# Designing a minibinder against a Nonomuraea STAS domain

The target is a STAS domain-containing protein from Nonomuraea.

Target sequence: MLRVTVRRDRSAVVVALKGELDLHTQPLAEDAFAQVLTETAPHPSGVIADLSELTFCDSTGLSALISARHRLAADGRPLVLAGVHDRVTQVLSLTGLDRVFGCYATVAEAASALDQDG

Starting binder: MSPEAERAFEILVEKIGLSEKEAERAKKHIRVSFKNPDFRRGFLRQLAKNPERAYNLLVGPNL

Predicted starting complex, target first:
């Protein structure tokens, strides 16, 4: 099961992914990121995927995050990852995706980075 | 599936010996995940280095 919540943190929008991001649940995550593009006002400076409560993620989950990044980048907005602990870091580095995403230990750090860069 | 997806699947079956159930699961994951070129490129590089680790990344449990 995956629960997705969306909230604003300063000028960024935080999409928290709680539980299992897999073949069955990945559409919920893609829908949430799509809604950020259409429903959030004022327009965010960037988007943070909070992975701190993510308990499982397979290749379809990773693909969903990359697809969200591409869609947000096309609209001029970065997607960064927060809650990236050691286990998540290991998977990202094995696929080379740690060079694709900005990764931060906490949402606060991710939000500060987006404010400074943007 | 694309030619790259079919080749990746064939390599997994040949190199690590998947059961019928594991092969079906891997194929489902490849169909979805290979739509993304960034994941596909990273996965194919890992597949060349360590097929068992690549399979675990494809269908794996939480990290």
């Amino acid at each position: 099961m995956l629960r997705v919540t969306v909230r604003r943190d300063r000028s960024a929008v935080v999409v928290a992914l709680k539980g299992e991001l897999d073949l069955h649940t990945q559409p919920l995550a893609e829908d949430a990121f799509a809604q950020v593009l259409t429903e959030t006002a004022p327009h965010p400076s960037g988007v943070i995927a909070d992975l701190s409560e993510l308990t499982f993620c397979d290749s379809t989950g990773l693909s969903a995050l990359i697809s969200a990044r591409h869609r947000l980048a096309a609209d001029g907005r970065p997607l960064v990852l927060a809650g990236v602990h050691d286990r998540v870091t290991q998977v990202l580095s094995l696929t080379g995706l740690d060079r694709v995403f900005g990764c931060y230990a906490t949402v606060a750090e991710a939000a500060s980075a987006l404010d400074q860069d943007g | 599936m694309s030619p790259e997806a079919e080749r990746a699947f064939e390599i997994l079956v040949e190199k690590i010996g998947l059961s019928e159930k594991e092969a079906e699961r891997a194929k489902k994951h490849i169909r979805v995940s290979f739509k993304n070129p960034d994941f596909r490129r990273g996965f194919l590089r890992q597949l060349a280095k360590n097929p068992e680790r690549a399979y675990n990344l494809l269908v794996g449990p939480n990290l």

All structures are computed, and whether a change strengthens, weakens or maintains binding is predicted rather than measured.

## Helix 4, the tail and their surroundings

The first variant combines K28R and L57M, and predicted affinity decreases sharply. In the starting design, binder K28 in helix 2 only grazes target L23, while L57 in helix 4 rests against target T95. Both substitutions are conservative, yet the variant cannot be placed reliably on the target. The old contacts do not explain so large an effect.

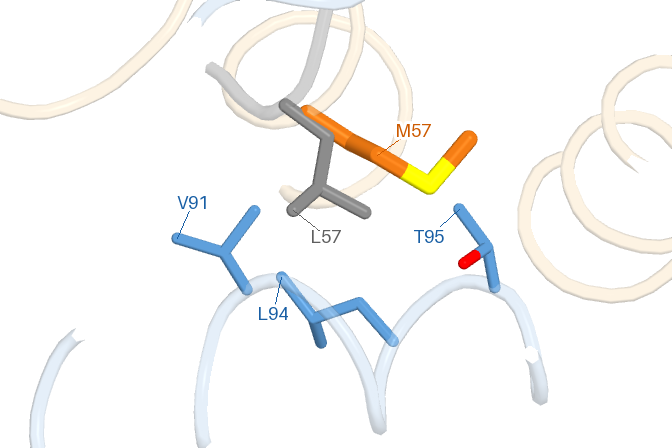
L57M near target V91, L94 and T95, with the old side chain gray, the new one orange and target residues blue. Each close-up shows one of several predicted models, with close polar atoms joined by dashes; the discussion ignores those that don't recur across predictions.

With R53D, L57M and L63F, the design is a much poorer predicted binder, again with an uncertain binding mode. Binder R53 originally lies against target L94, and L63, at the end of the C-terminal tail, against R87 and V88. Aspartate may be too short to reach L94, and phenylalanine too bulky for the tail. L57M is common to both variants so far, but is not tested alone.

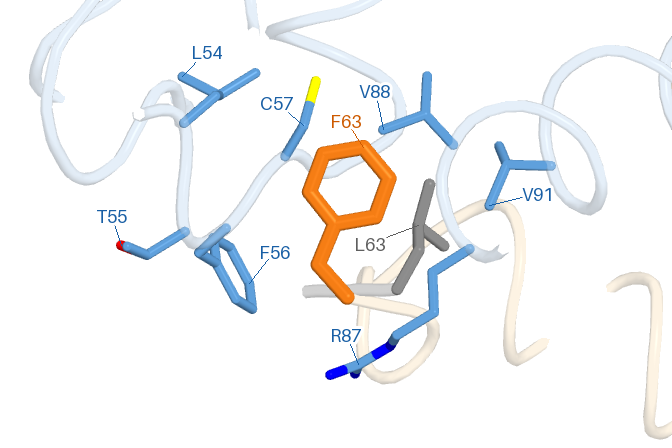
L63F with target L54 to C57, R87, V88 and V91.

V32I, S33V and G60Y together come out far behind in the prediction, and no dependable complex emerges. In helix 2, binder V32 contacts target L23 and T60, and S33 contacts S59. G60 in the tail skims target F56, C57 and D58. All the new residues are larger, and replacing glycine also restricts the backbone, so crowding or a stiffer tail could be responsible.

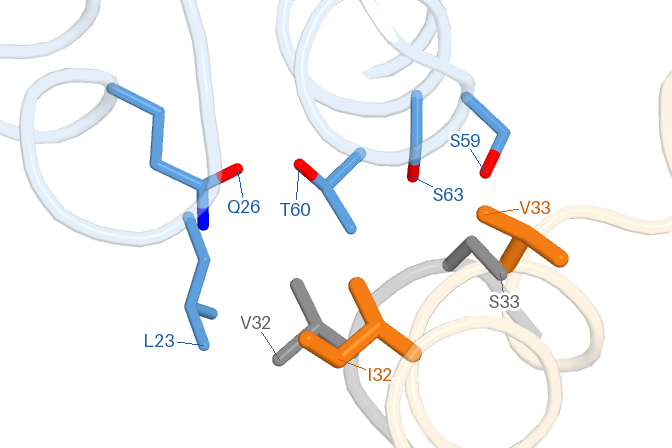
V32I and S33V beside target L23, Q26, S59, T60 and S63.

The pair L58A and N62D is predicted to be very harmful, leaving the binder's position unresolved. Binder L58 hydrogen-bonds through its backbone to target S59, whereas N62 only brushes T55 and F56. Alanine has the same backbone groups, so any harm from L58A is probably indirect, perhaps through weaker support for the end of helix 4.

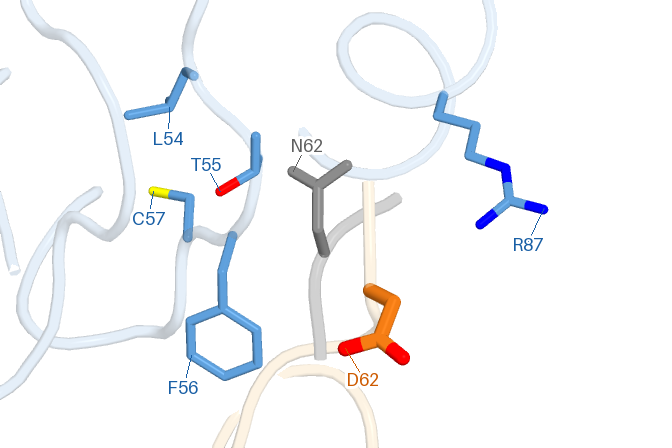
N62D near target L54 to C57 and R87.

## Helix 2 and the target's S59 to S63 stretch

When S33V is combined with N62D, predicted affinity decreases. Binder V33 extends its contacts from target S59 to T60 and S63, and D62 settles against F56. Binder N36 gains a hydrogen bond to S63 and Q46 one to the backbone of L94, but H29 loses its packing against target D58. The added contacts bring no net benefit, possibly because valine covers target hydroxyl groups without bonding to them.

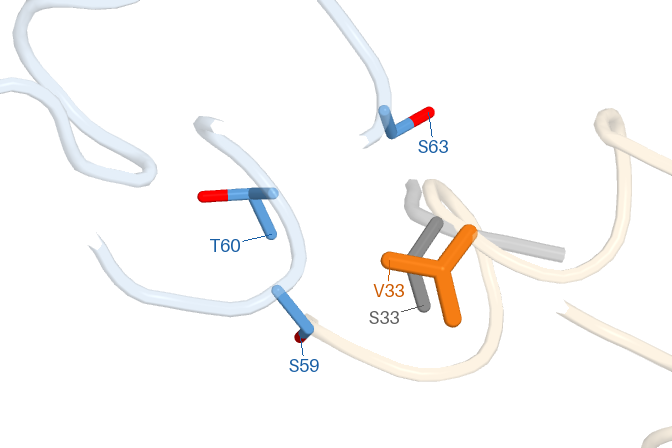
S33V with target S59, T60 and S63.

V32H with S33T also yields a poorer predicted binder. Binder H32 keeps valine's partners, target L23 and T60, but presents a polar ring to the nonpolar leucine. T33, like V33, reaches S59, T60 and S63. Threonine retains a hydroxyl, so if position 33 contributes to both losses, branching in a tight space is a likelier shared cause than polarity.

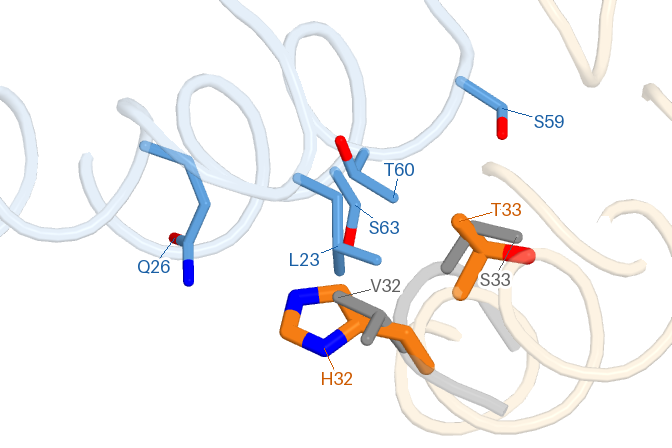
V32H and S33T next to target L23, Q26, S59, T60 and S63.

## The loop at position 36 and nearby helices

N36W and N62L put the design behind in the prediction. Binder N36, in the loop after helix 2, originally touches target I66 and hydrogen-bonds to S67. W36 spreads across S63, I66, S67 and H70 and bonds to S63 instead. Binder L62 gains a backbone hydrogen bond with target C57 and contacts D58, L62 and V91.

Other contacts shift too. Binder D38 reaches target L97, and helix 2 forms new hydrogen bonds, but packing is lost between V32 and L23, S33 and S59, and R53 and L94. The larger side chains appear to reposition the binder at the expense of its existing fit.

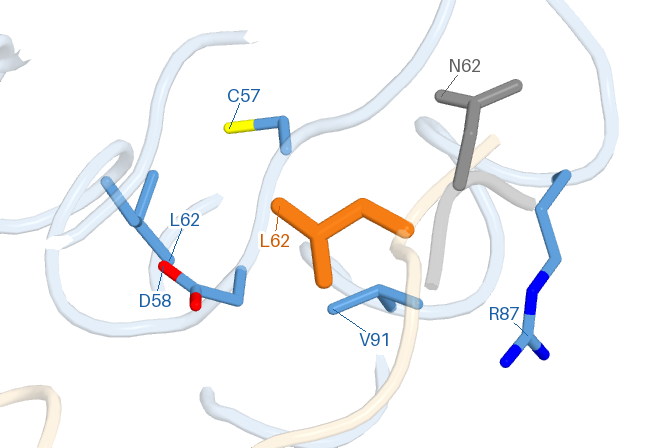
N62L with target C57, D58, L62, R87 and V91, the old binder laid onto the new pose.

The variant carrying N36H, L58K and P61Q shows a large decrease in predicted affinity and has no well-defined placement. Histidine alters the residue facing target I66 and S67, and glutamine replaces a tail proline that lightly touches F56 and C57. Lysine introduces a charge where the binder's backbone meets target S59. As with L58A, the missing leucine is a plausible but unproven cause.

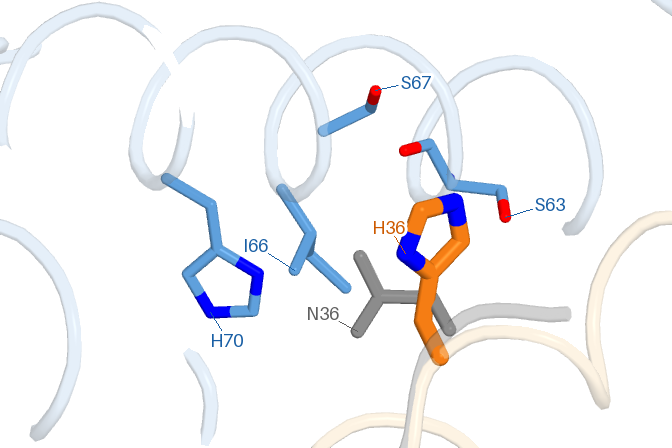
N36H facing target S63, I66, S67 and H70.

N36E together with R41E produces a large increase in predicted affinity. Binder E36 gives up the hydrogen bond to target S67 but lies along S63, I66 and S67, and the backbone of binder S33 gains a hydrogen bond to S63. Glutamate's extra length may let it cover this helix while keeping its charge exposed. Position 41 in helix 3 has no persistent target contact in either form, though it could act through charge or helix stability. The two effects cannot be separated, and both substitutions are carried forward in the current lead.

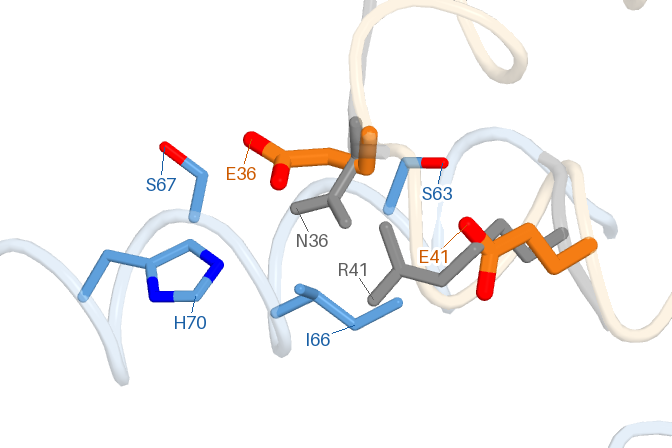
N36E and R41E, shown with target S63, I66, S67 and H70.

E36R, Q46R and L57Y are predicted to be strongly harmful relative to the current lead, and the complex becomes uncertain. R36 reverses the charge against target S63, I66 and S67, and R46 adds positive charge at a position that just reaches L94. Y57 puts a large ring where leucine meets T95. Charge, bulk or both may account for the loss.

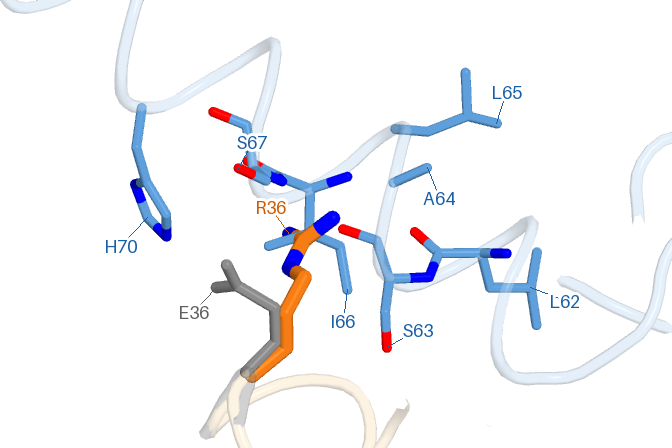
E36R near target L62 to S67 and H70, the variant laid onto the earlier design's pose.

Combining V32Q with the reversion E36N gives a much poorer predicted binder. Binder N36 recovers its hydrogen bond to target S67, D38 bonds to H70, and P61 contacts V91, but these gains do not compensate. Q32 still touches L23 and T60, now with a polar side chain, as H32 did. The result fits a preference for a nonpolar residue at 32, glutamate at 36, or both.

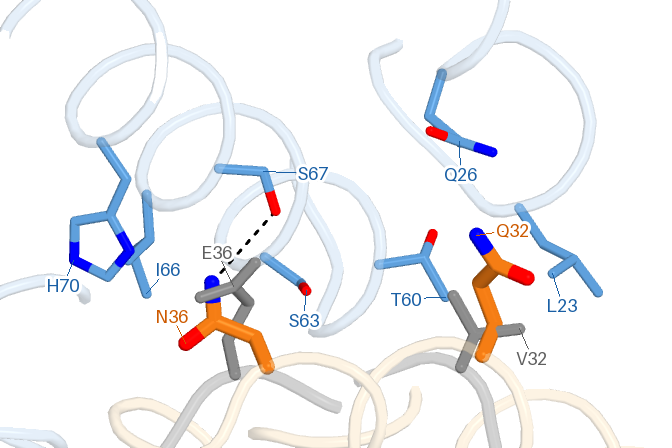
E36N and V32Q with target L23, Q26, T60, S63, I66, S67 and H70.

## From helix 3 to the tail

With V32I, D38E and N56K, predicted affinity increases. Binder I32 offers more nonpolar surface to the same partners, target L23 and T60, so isoleucine by itself is unlikely to explain the earlier loss with S33V and G60Y. In helix 3, D38 of the current lead contacts only I66, whereas the longer E38 also reaches V100 and hydrogen-bonds to H70. Position 56 makes no lasting target contact before or after. The extra reach is an attractive explanation but is not isolated, and all three substitutions enter the current lead.

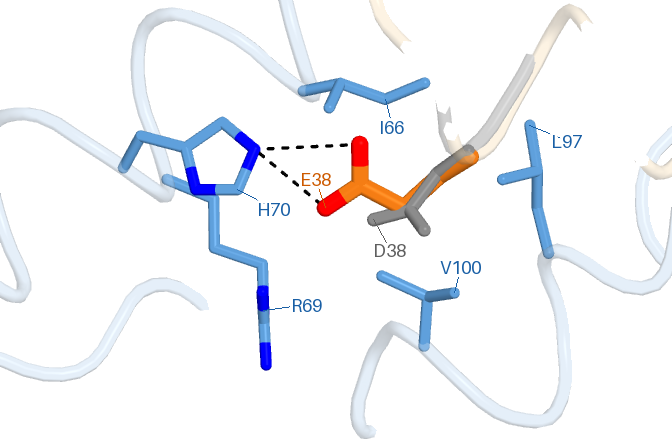
D38E among target I66, R69, H70, L97 and V100.

R31E and L57I are predicted to be harmless, with essentially no change, and are not adopted. Binder position 31 in helix 2 has no regular target partner with either charge. L57 in the current lead touches target V91, L94 and T95, and isoleucine retains L94 and T95. A branched aliphatic residue of the same size appears sufficient here.

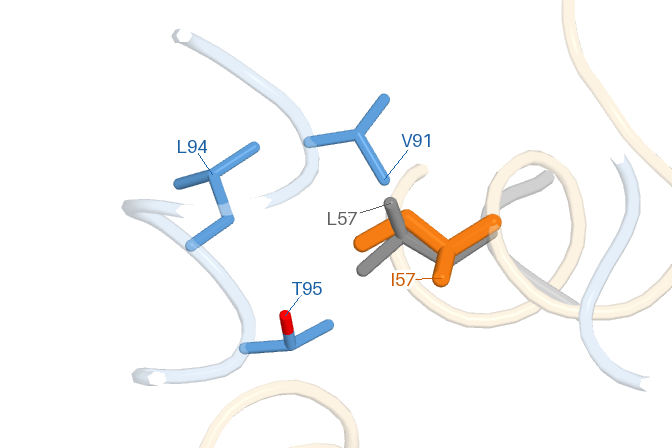
L57I against target V91, L94 and T95.

R53E with P61V comes out ahead in the prediction and becomes the current lead. Binder E53 contacts target L94 as arginine did, suggesting that this contact needs no positive charge. P61 has only glancing contact with the target, whereas V61 forms a backbone hydrogen bond with C57. Valine has the backbone NH that proline lacks and may also free the tail to align with the target. The backbone of binder L57 gains a bond to S59 as well. Neither substitution is tested separately.

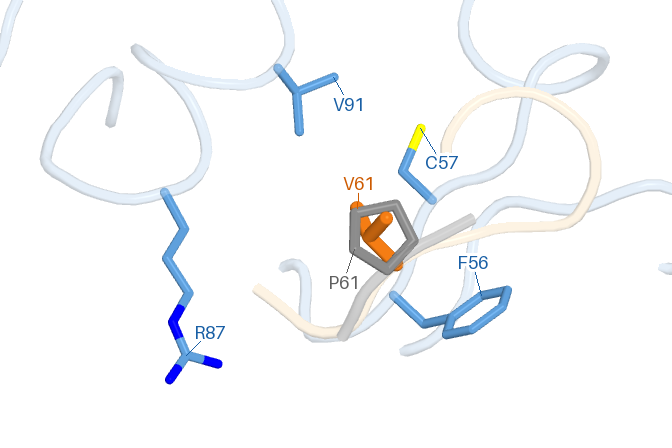
P61V beside target F56, C57, R87 and V91.

The set E36R, G42N and L63M is predicted to be harmful. Binder R36 adds target H70 to the partners of E36. G42 scarcely reaches the target, while N42 contacts T95 and G96 and hydrogen-bonds to R99. M63 keeps leucine's backbone bond with T55 and its contacts with L54, F56 and V88, but trades R87 for C57 and V91. Meanwhile, binder F39 loses contact with target L62. That loss of nonpolar packing, or the charge reversal at 36, may outweigh the additions.

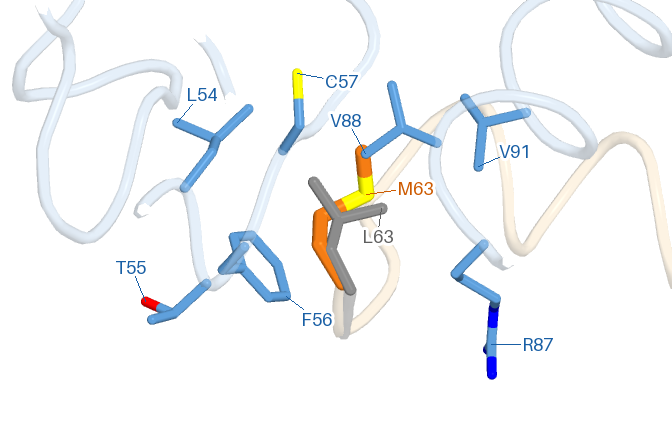
L63M with target L54 to C57, R87, V88 and V91.

After I32L, E38Y and G60L, predicted affinity decreases steeply, and the binder has no trustworthy placement. Leucine changes the shape presented to target L23 and T60, and tyrosine removes the carboxylate that bonds to H70. L60 adds a side chain close to F56, C57 and D58. This echoes the variant containing G60Y and suggests that the tail may need glycine here.

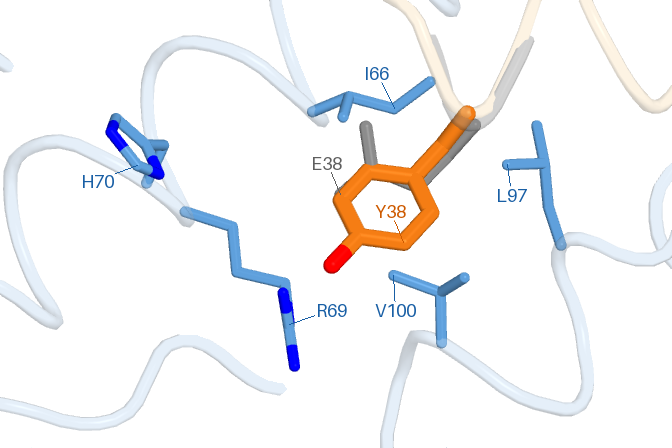
E38Y near target I66, R69, H70, L97 and V100.

## The final design

The best design overall is the variant that adds R53E and P61V. It carries V32I, N36E, D38E, R41E, R53E, N56K and P61V, has a confidently modelled interface, and is a far better predicted binder than the starting design.

Final binder: MSPEAERAFEILVEKIGLSEKEAERAKKHIRISFKEPEFREGFLRQLAKNPEEAYKLLVGVNL

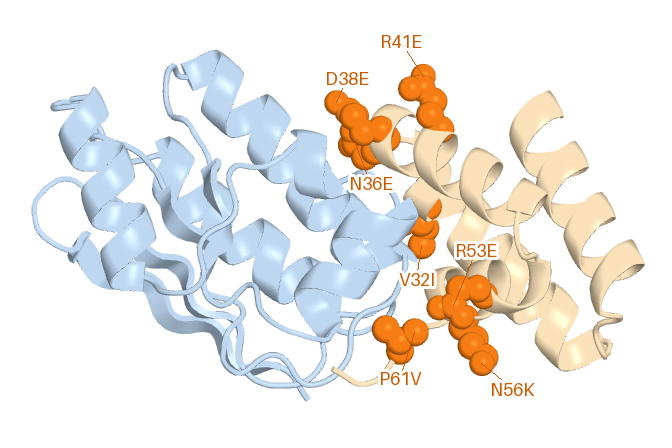
The final complex, with the target pale blue, the binder pale orange and side chains that differ from the start as orange spheres.

## What the target wants from a binder

These preferences are inferred from substitutions made in groups. On helix 2, the predictions favor a branched nonpolar residue, isoleucine or valine, at binder position 32 against target L23 and T60, and a small serine at 33 beside S59. Binder K28 also meets L23, and H29 hydrogen-bonds to D58. Glutamates at 36 and 38 suit the target helix running from S63 to H70, with E38 reaching H70 and V100, while F39 covers S59 and L62.

On helix 4, the predictions favor leucine or isoleucine at 57 against the patch around target L94, and accept glutamate at 53. The rest of the interface relies heavily on the binder's backbone: L57 and L58 bond to target S59, V61 to C57, and L63 to T55. Keeping L58, G60 and L63, with valine in place of proline at 61, fits this arrangement.

The predictions disfavor variants with polar residues at 32, branched residues at 33, arginine or aromatic rings at 36, methionine or tyrosine at 57, or bulky residues at 60. Added contacts offer no assurance of higher predicted affinity, particularly when existing packing is lost in exchange.